Side-chain swaps in an Fv against a 3-hydroxyacyl-CoA dehydrogenase NAD-binding domain-containing protein

Target, from Actinomycetes, possibly one domain of the protein: MTEKECAVTVERVGVVGAGQMGAGIAEVCARAHVDVLVCEQTRELTTAGRARILRSLDRGVSSGKITERERDHAARRLRFTSDL

Starting Fv: VH: DVQLQESGPSLVKPSQTLSLTCSVTGDVLLVYKLSWIRKFPGNRLEYMGYVYYDGDTFYNPSLKSRISITRDTSKNQYYLDLNSVTTEDTATYYCANEGFDYWGQGTLVTVSA VL: DIVLTQSPATLSVTPGNSVSLSCRASQSVDDDLHWYQQKSHESPRLLIKYADERMSGIPSRFRGRGRGTRFRLSINSVETEDFGMYFCQQRKSQLLTFGGGTKLEIK

Backbone model:
């Protein structure tokens, strides 16, 4: 069991798990210009979570909710780790 | 920071398959889509295609069914296979991340009889 | 395919002077146009993304502008380290394409 270790400030958030709910939280925070660290238990889970979030951002571009530039900026605010 | 490095043979005979590896080290989770690009003699750059971390791909139509881009996420390695090469495939081959802010150093592959 | 045409092919300049490099796209790429520098025996180095956003560590003398089909890269007060090849790249389509390059050389 990996304990959540998040330094929560106006500009930084930690998210434990990138399942459907965690991925949504991470995306919203990244689009709001908050740096996000997503913690998963395994490399496979970090891979799946990252892919889920990035595909959701791509859907935002396709639907016109965000621009390509906004997507790039949001994606760059996401970091993933399976080590704490 | 993440580091990318291409490796593979520097000489391939016509009609053979060119096989290259891109090895990713450092902050490997920064690489979620890996692209292959080649630079021909005369400084023309050509985008070859990508593979997403989950295996989804896109290939330059000019390379049609000759190209395959794959990955092994347990090794943090990405692979380029280009079948049935000719001398026109002589180029320096690069791998790069989605944002193209990290590139490998490039590997020159010569196709010659 | 979206064709990117760079001009001039070669630009000779005395250090200290300013230059402007052109990239024209065959159809609109919005702001999804990016600039690279490549020196001999090196990999391409991303200078500017999304037409005008300078990458971290890139000197402020590099400035990009443009949208749609016409883009420019300006280098104010060229320094000796700036000589080399410059490429534009579009990422609007899935099939990314590059311009033919502009060689910046000492006059």
């Amino acid at each position: 069991m990996t304990e959540k270790e998040c330094a929560v400030t106006v500009e930084r958030v930690g998210v434990v798990g990138a399942g459907q709910m965690g991925a949504g939280i991470a995306e919203v925070c990244a689009r709001a210009h908050v740096d996000v660290l997503v913690c998963e238990q395994t490399r496979e889970l970090t891979t799946a979570g990252r892919a889920r979030i990035l595909r959701s951002l791509d859907r935002g571009v396709s639907s016109g909710k965000i621009t390509e530039r906004e997507r790039d900026h949001a994606a760059r605010r996401l970091r993933f780790t399976s080590d704490l | 920071d993440v580091q990318l490095q291409e490796s593979g043979p520097s000489l391939v005979k016509p009609s053979q398959t060119l096989s290259l590896t891109c090895s990713v080290t450092g902050d490997v989770l920064l690489v979620y889509k890996l692209s292959w690009i080649r630079k021909f003699p005369g400084n023309r750059l050509e985008y070859m295609g990508y593979v997403y971390y989950d295996g989804d791909t896109f290939y330059n139509p000019s390379l049609k069914s000759r190209i395959s881009i794959t990955r092994d996420t347990s090794k943090n390695q990405y692979y380029l296979d280009l079948n049935s090469v000719t001398t026109e495939d002589t180029a320096t081959y690069y791998c790069a991340n989605e944002g193209f802010d990290y590139w490998g150093q490039g590997t020159l592959v010569t196709v010659s009889a | 395919d979206i064709v990117l045409t760079q001009s001039p092919a070669t630009l000779s300049v005395t250090p200290g002077n300013s230059v402007s490099l052109s990239c024209r796209a065959s159809q609109s790429v919005d702001d999804d146009l990016h600039w690279y520098q490549q020196k001999s025996h090196e990999s391409p180095r991303l200078l500017i993304k999304y037409a005008d956003e300078r990458m971290s560590g890139i000197p402020s003398r590099f400035r990009g502008r443009g949208r749609g089909t016409r883009f420019r890269l300006s280098i104010n007060s060229v320094e000796t380290e700036d000589f080399g090849m410059y490429f534009c790249q579009q990422r609007k389509s899935q099939l990314l394409t590059f311009g033919g390059g502009t060689k910046l050389e000492i006059k």

The site was a mostly helical surface rich in charged residues. VH faced target R43, T46, T47, R50, L54, R55 and D58, and its third CDR loop reached R71. VL lay against target E68, R69, D72, H73 and R76. All structures and binding effects were computed with a model, and none was measured. Residues are numbered sequentially along each chain, without an antibody numbering scheme.

1. VH Y32H with VL D31W/Y50H scored below the starting Fv, which remained the working design. VH Y32 had rested against target R50 and L54, VL D31 had formed a salt bridge with R69, and VL Y50 had covered E68, R69 and D72. The variant could not be placed reliably. Smaller rings or the lost charge pair may have been responsible.

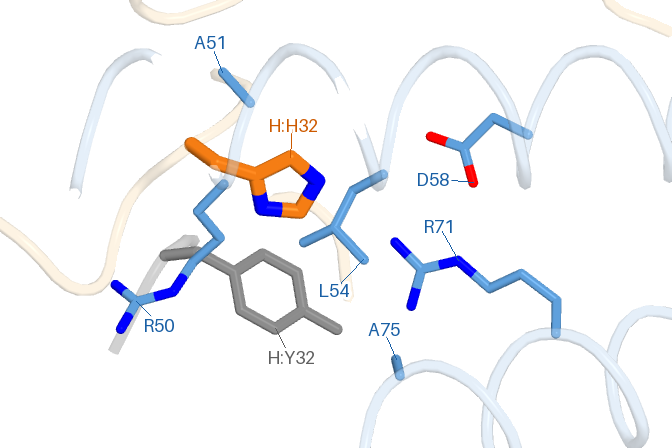
VH Y32H near target R50, L54 and D58, with the old side chain gray, the new one orange and target residues blue. In every panel, a dashed line is a polar contact in that particular model; the description keeps to bonds found in a majority of the models.

2. With VH Y53K/D54N, predicted affinity decreased. VH Y53 had packed against target T47, and VH D54 had paired with R55. No dependable pose emerged, but adding a lysine and removing an acid made the loop more positive, plausibly a poor match for an arginine-rich helix.

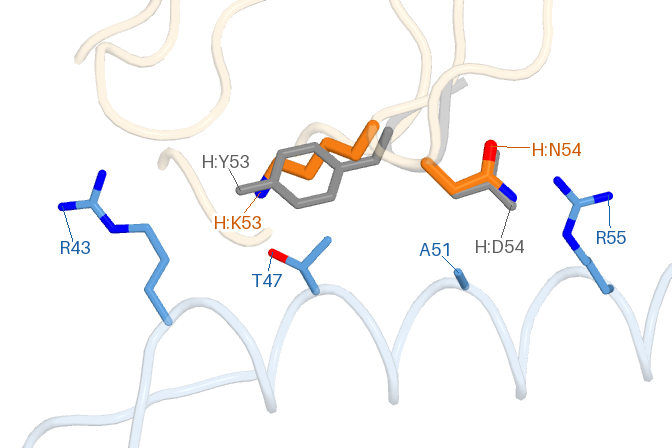
VH Y53K/D54N laid onto the earlier pose, near target T47, A51 and R55.

3. The modelled interface deteriorated with VH D27S/Y52K and VL Y50F. VH D27 had made no steady contact, while VH Y52 had hydrogen-bonded to target D58. Phenylalanine at VL 50 retained the ring that had lain on target E68, R69 and D72, but lacked the hydroxyl. The new geometry was uncertain, and no single swap could be blamed.

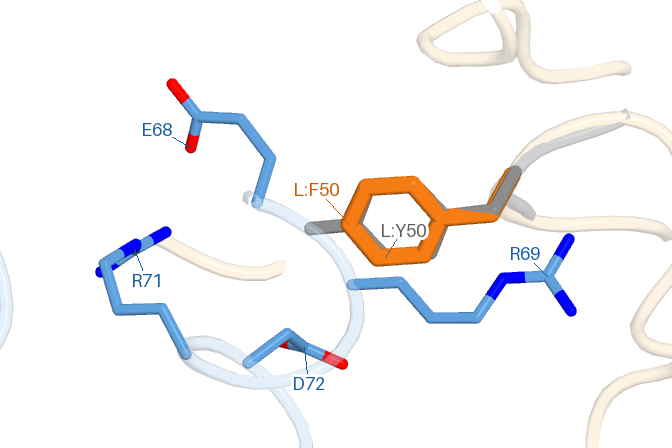
VL Y50F laid onto the earlier pose, near target E68, R69 and D72.

4. VH Y53V with VL Y50H/D52P scored about level with the working design and was not kept. VL H50 reproduced the tyrosine's packing and its backbone hydrogen bond to target R69. VL P52 gave up the salt bridge to R69, and VH V53 left T47 and only grazed A51. New contacts may have compensated: VH Y32 hydrogen-bonded to target D58, though it left R50, and VH Y52 and D54 packed against D58 and R55 respectively.

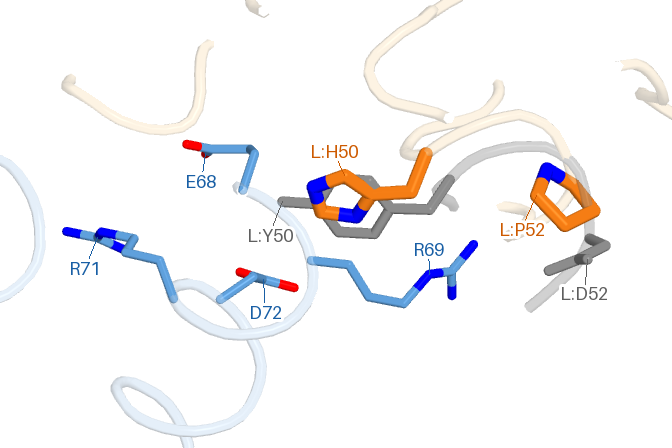
VL Y50H/D52P beside target E68, R69 and D72.

5. VH L29D/E98G made the modelled interaction weaker. VH L29 had leaned on target T46, with its backbone hydrogen-bonded to R50, and VH E98 had formed a salt bridge with R71. The variant's contacts were unresolved. Losing a nonpolar contact, a charge pair or both could account for the result.

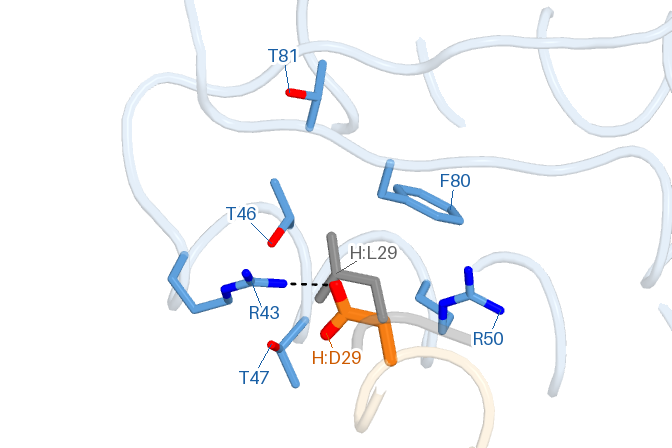
VH L29D among target T46, T47, R50 and F80.

6. With VH D54Q and VL D31E, predicted affinity increased, and this became the working design. VH Q54 exchanged the salt bridge to target R55 for packing on A51 and R55 and a hydrogen bond to the A51 backbone. VL E31 preserved the bridge to target R69. VH Y32 left target R50 and engaged D58, which also paired with VH K33. Glutamine's longer reach and donor amide may have suited the helix, although neither swap was tested alone.

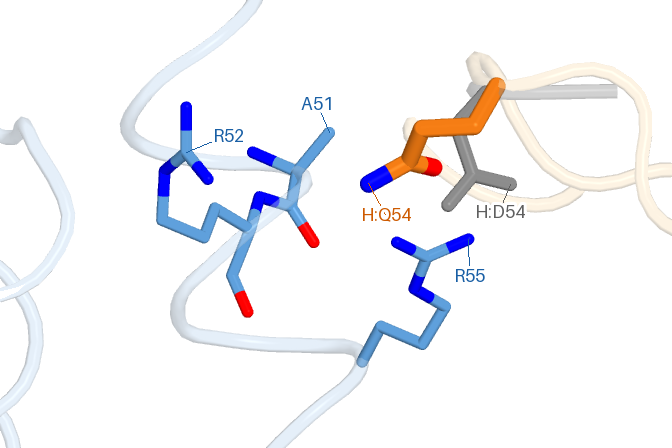
VH D54Q near target A51, R52 and R55, with the old binder laid onto the new pose.

7. VH Q54V with VL E53S left predicted affinity essentially unchanged, and the working design stood. VH V54 lost the hydrogen bond to target A51 but packed against A48 and R55, suggesting that nonpolar contact could substitute here. VL E53 had only brushed target R69 and H73, so serine had little to lose. VL Y50 gained a hydrogen bond to target D72.

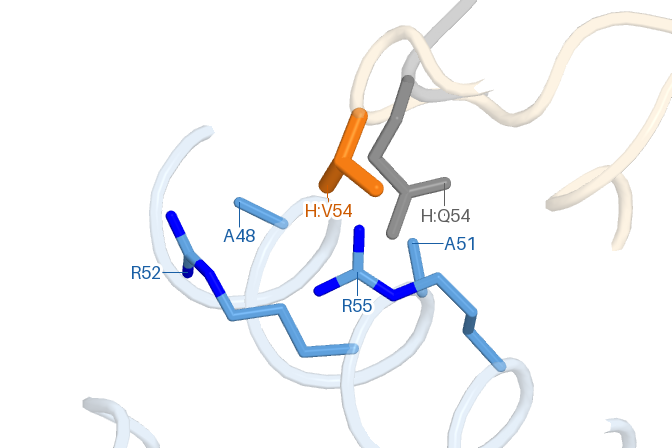
VH Q54V beside target A48, A51 and R55.

8. The modelled interface improved with VH L29P/Y52K, and both swaps were carried forward. VH P29 packed against target T46 as well as T47 and kept the backbone hydrogen bond to R50, which the VH L30 backbone now also reached. Proline may have steadied this loop. VH K52 replaced the tyrosine's packing and hydrogen bond with a salt bridge to target D58, while VH K33 lost its own bridge there. The contributions of the swaps could not be separated.

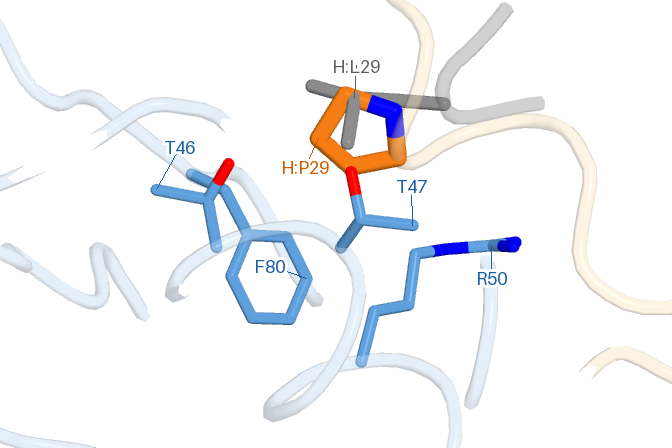
VH L29P among target T46, T47, R50 and F80.

9. VH L30Y with VL Y50R/D52G scored far below the working design. The VH L30 backbone had bonded to target R50, VL Y50 had lain across E68, R69 and D72, and VL D52 had paired with R69. The model settled on no clear arrangement. An added arginine and a missing acid near target R69 could have been repulsive, and the bulkier VH Y30 may have crowded its loop.

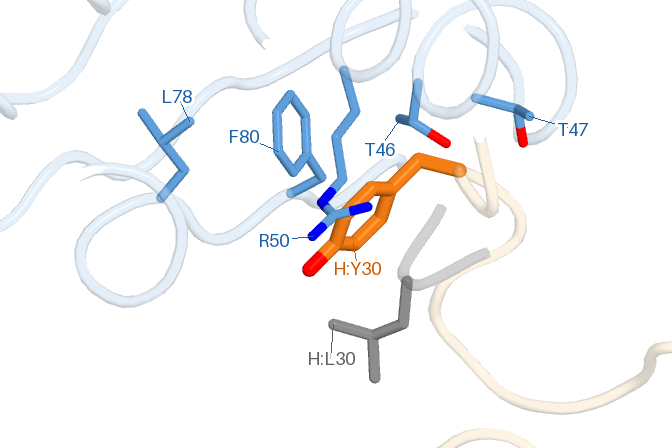
VH L30Y laid onto the earlier pose, near target T47, R50 and F80.

10. Under VH Y53V/E98M, predicted affinity decreased sharply. VH Y53 had covered target T47, A48 and A51, and VH E98 was by now paired with R50. The replacements could not be located with confidence. Y53V had been tolerated in trial 4, whereas E98 was also removed in trial 5, so the lost acid was the likelier cause, though the backgrounds differed.

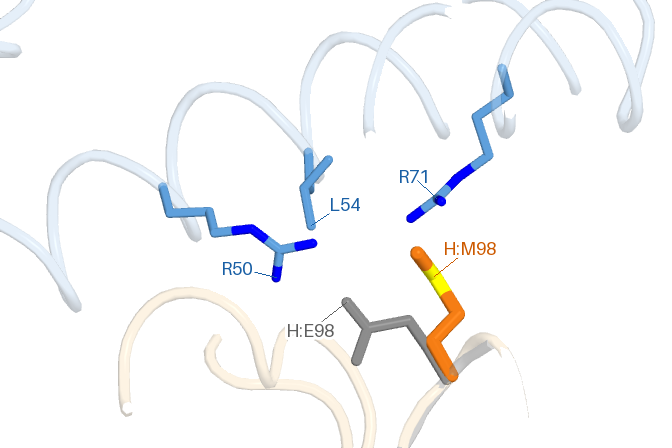
VH E98M laid onto the earlier pose, near target R50, L54 and R71.

11. VH Y53L with VL Y50D made the modelled interaction much weaker. Both swaps removed broad aromatic contacts, from VH to target T47, A48 and A51 and from VL to E68, R69 and D72. No trustworthy pose was found, but in the old one an aspartate at VL 50 would probably be repelled by target E68 and D72.

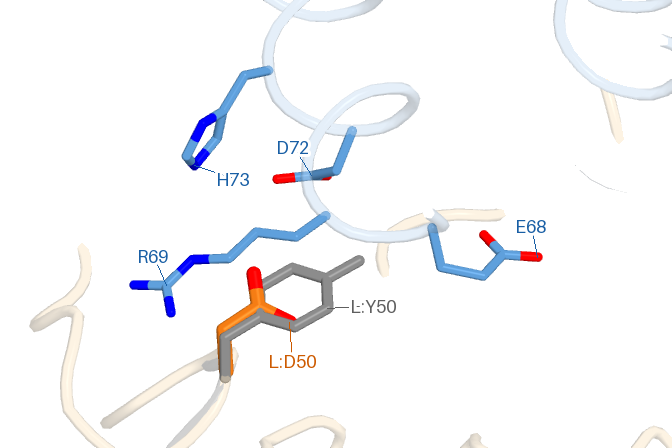
VL Y50D laid onto the earlier pose, near target E68, R69 and D72.

12. After VH D27Q/V28Y/Y32K, the modelled interface deteriorated markedly. VH D27 and V28 had only skimmed the target near R43. VH Y32 had been far more involved, packing against target A51, L54, R55 and D58 and hydrogen-bonding to D58. Losing that ring seemed the most likely cost, although the variant's placement remained uncertain.

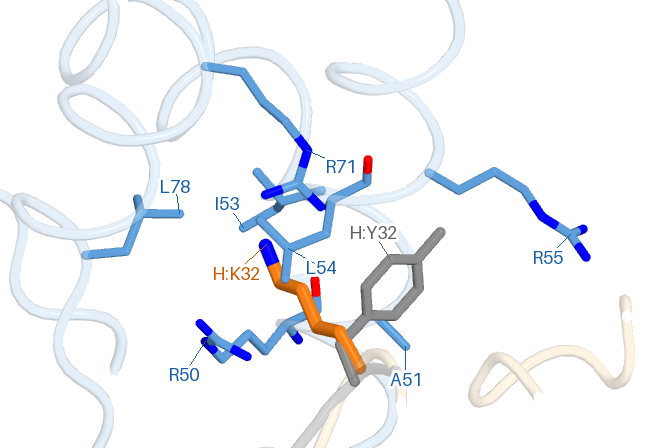
VH Y32K laid onto the earlier pose, near target A51, L54 and R55.

13. VH V28M with VL M55V scored below the working design. VH M28 reached target F80, while VL 55 made no steady contact before or after. VH P29 lost its hold on target T46, T47 and R50. New packing by VH L30 and a salt bridge from VL E53 to target R76 apparently did not make up for this. Methionine may have drawn the loop out of position.

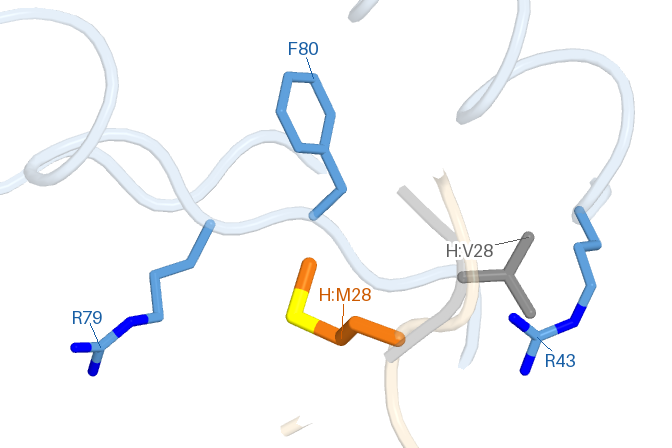
VH V28M near target R43, R79 and F80, with the old binder laid onto the new pose.

14. VH Y53F with VL Y50D produced a large decrease in predicted affinity. The new contacts could not be established. Phenylalanine preserved the VH ring that had faced target T47, A48 and A51, yet the result resembled trial 11. This pointed to the shared VL Y50D, and to an acid near target E68 and D72, without isolating it.

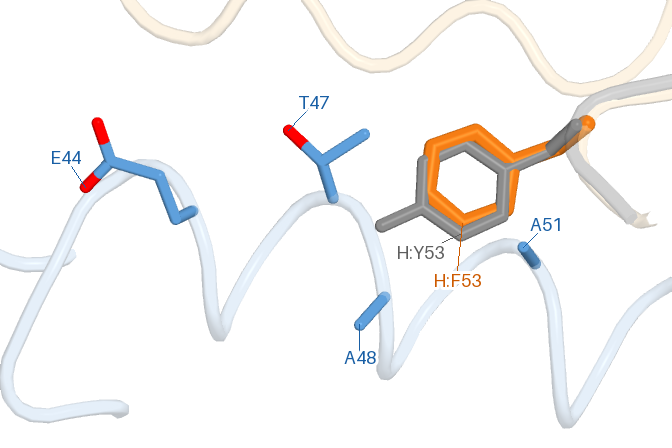
VH Y53F laid onto the earlier pose, near target T47, A48 and A51.

15. With VH V28Y/K52Y/G99D, the modelled interaction got much stronger, and the variant became the working design. VH Y28 packed against target R43 and E44, where valine had scarcely reached the surface. The restored VH Y52 lay on target R55 and D58 and hydrogen-bonded to D58, and VH K33 regained its bridge to D58. VH D99 only brushed target R71, though its charge may have helped. The VH L30 backbone gained a bond to target T47, while VH P29 lost its bond to R50 and VL K49 its bridge to D72. Added aromatic packing plausibly outweighed the losses, but V28Y had not rescued trial 12, and the credit belonged to the set.

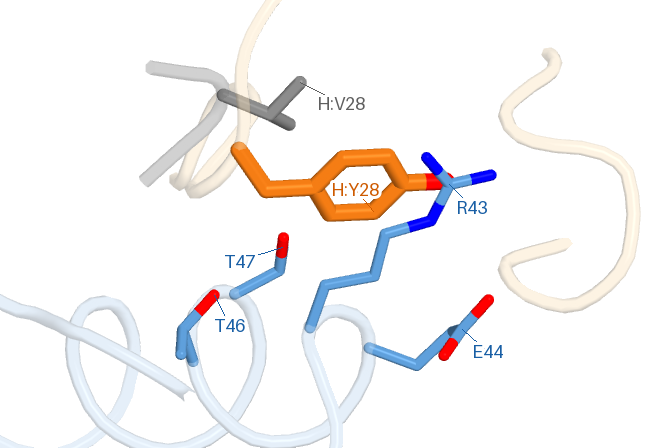
VH V28Y beside target R43, E44 and T47.

16. VH Y32E/Y52H scored far below the working design and was dropped. Both tyrosines had packed against and hydrogen-bonded to target D58. VH E32 still touched target L54 but paired with R71, and VH H52 made no lasting contact. The pose shifted, taking VH Y28 from target R43 and E44 to R79 and F80. The tyrosines around D58 therefore appeared to help hold the Fv in register.

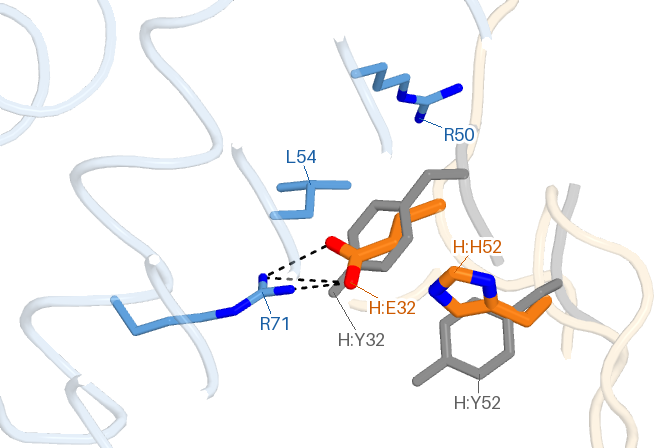
VH Y32E/Y52H near target R50, L54 and R71, with the old binder laid onto the new pose.

The best design came from trial 15 and scored far above the start, with a confidently predicted interface. It carried VH V28Y/L29P/D54Q/G99D and VL D31E.

Final Fv: VH: DVQLQESGPSLVKPSQTLSLTCSVTGDYPLVYKLSWIRKFPGNRLEYMGYVYYQGDTFYNPSLKSRISITRDTSKNQYYLDLNSVTTEDTATYYCANEDFDYWGQGTLVTVSA VL: DIVLTQSPATLSVTPGNSVSLSCRASQSVDEDLHWYQQKSHESPRLLIKYADERMSGIPSRFRGRGRGTRFRLSINSVETEDFGMYFCQQRKSQLLTFGGGTKLEIK

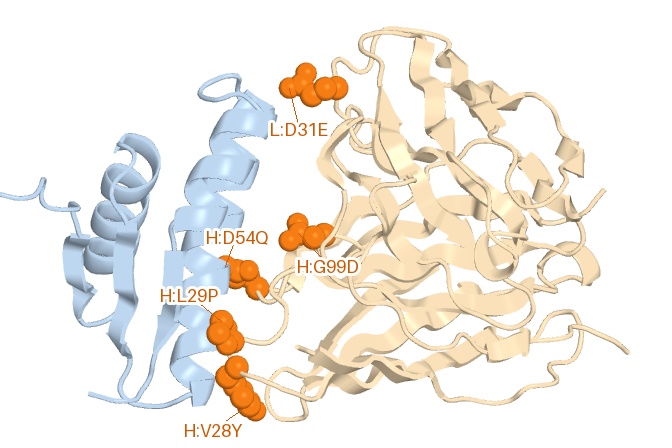
The final complex, with the target pale blue, the binder pale orange and side chains that differ from the start as orange spheres.

The predictions favored aromatic packing along the target helix from R43 to D58, with VH Y28 on R43 and E44, VH Y53 on T47, A48 and A51, and VH Y32 and Y52 hydrogen-bonded to D58 beside VH K33. Proline suited VH 29, against target T46 and T47. VH 54 did not need a charge, since glutamine and valine both served. On VL, position 50 favored a ring across target E68, R69 and D72, with tyrosine retained and histidine tolerated in one combination. Acids met the target's arginines: VH D56 at R55, VH E98 at R50, VL E31 at R69 and the more dispensable VL E53 at R69 and R76.

Because the swaps came in groups, the cautions are inferences. The predictions argued against charged residues at VH 32 or VL 50, replacing the acid at VH 98, adding positive charge at VH 53 and 54, and changes that pull VH 29 away from the target's threonines.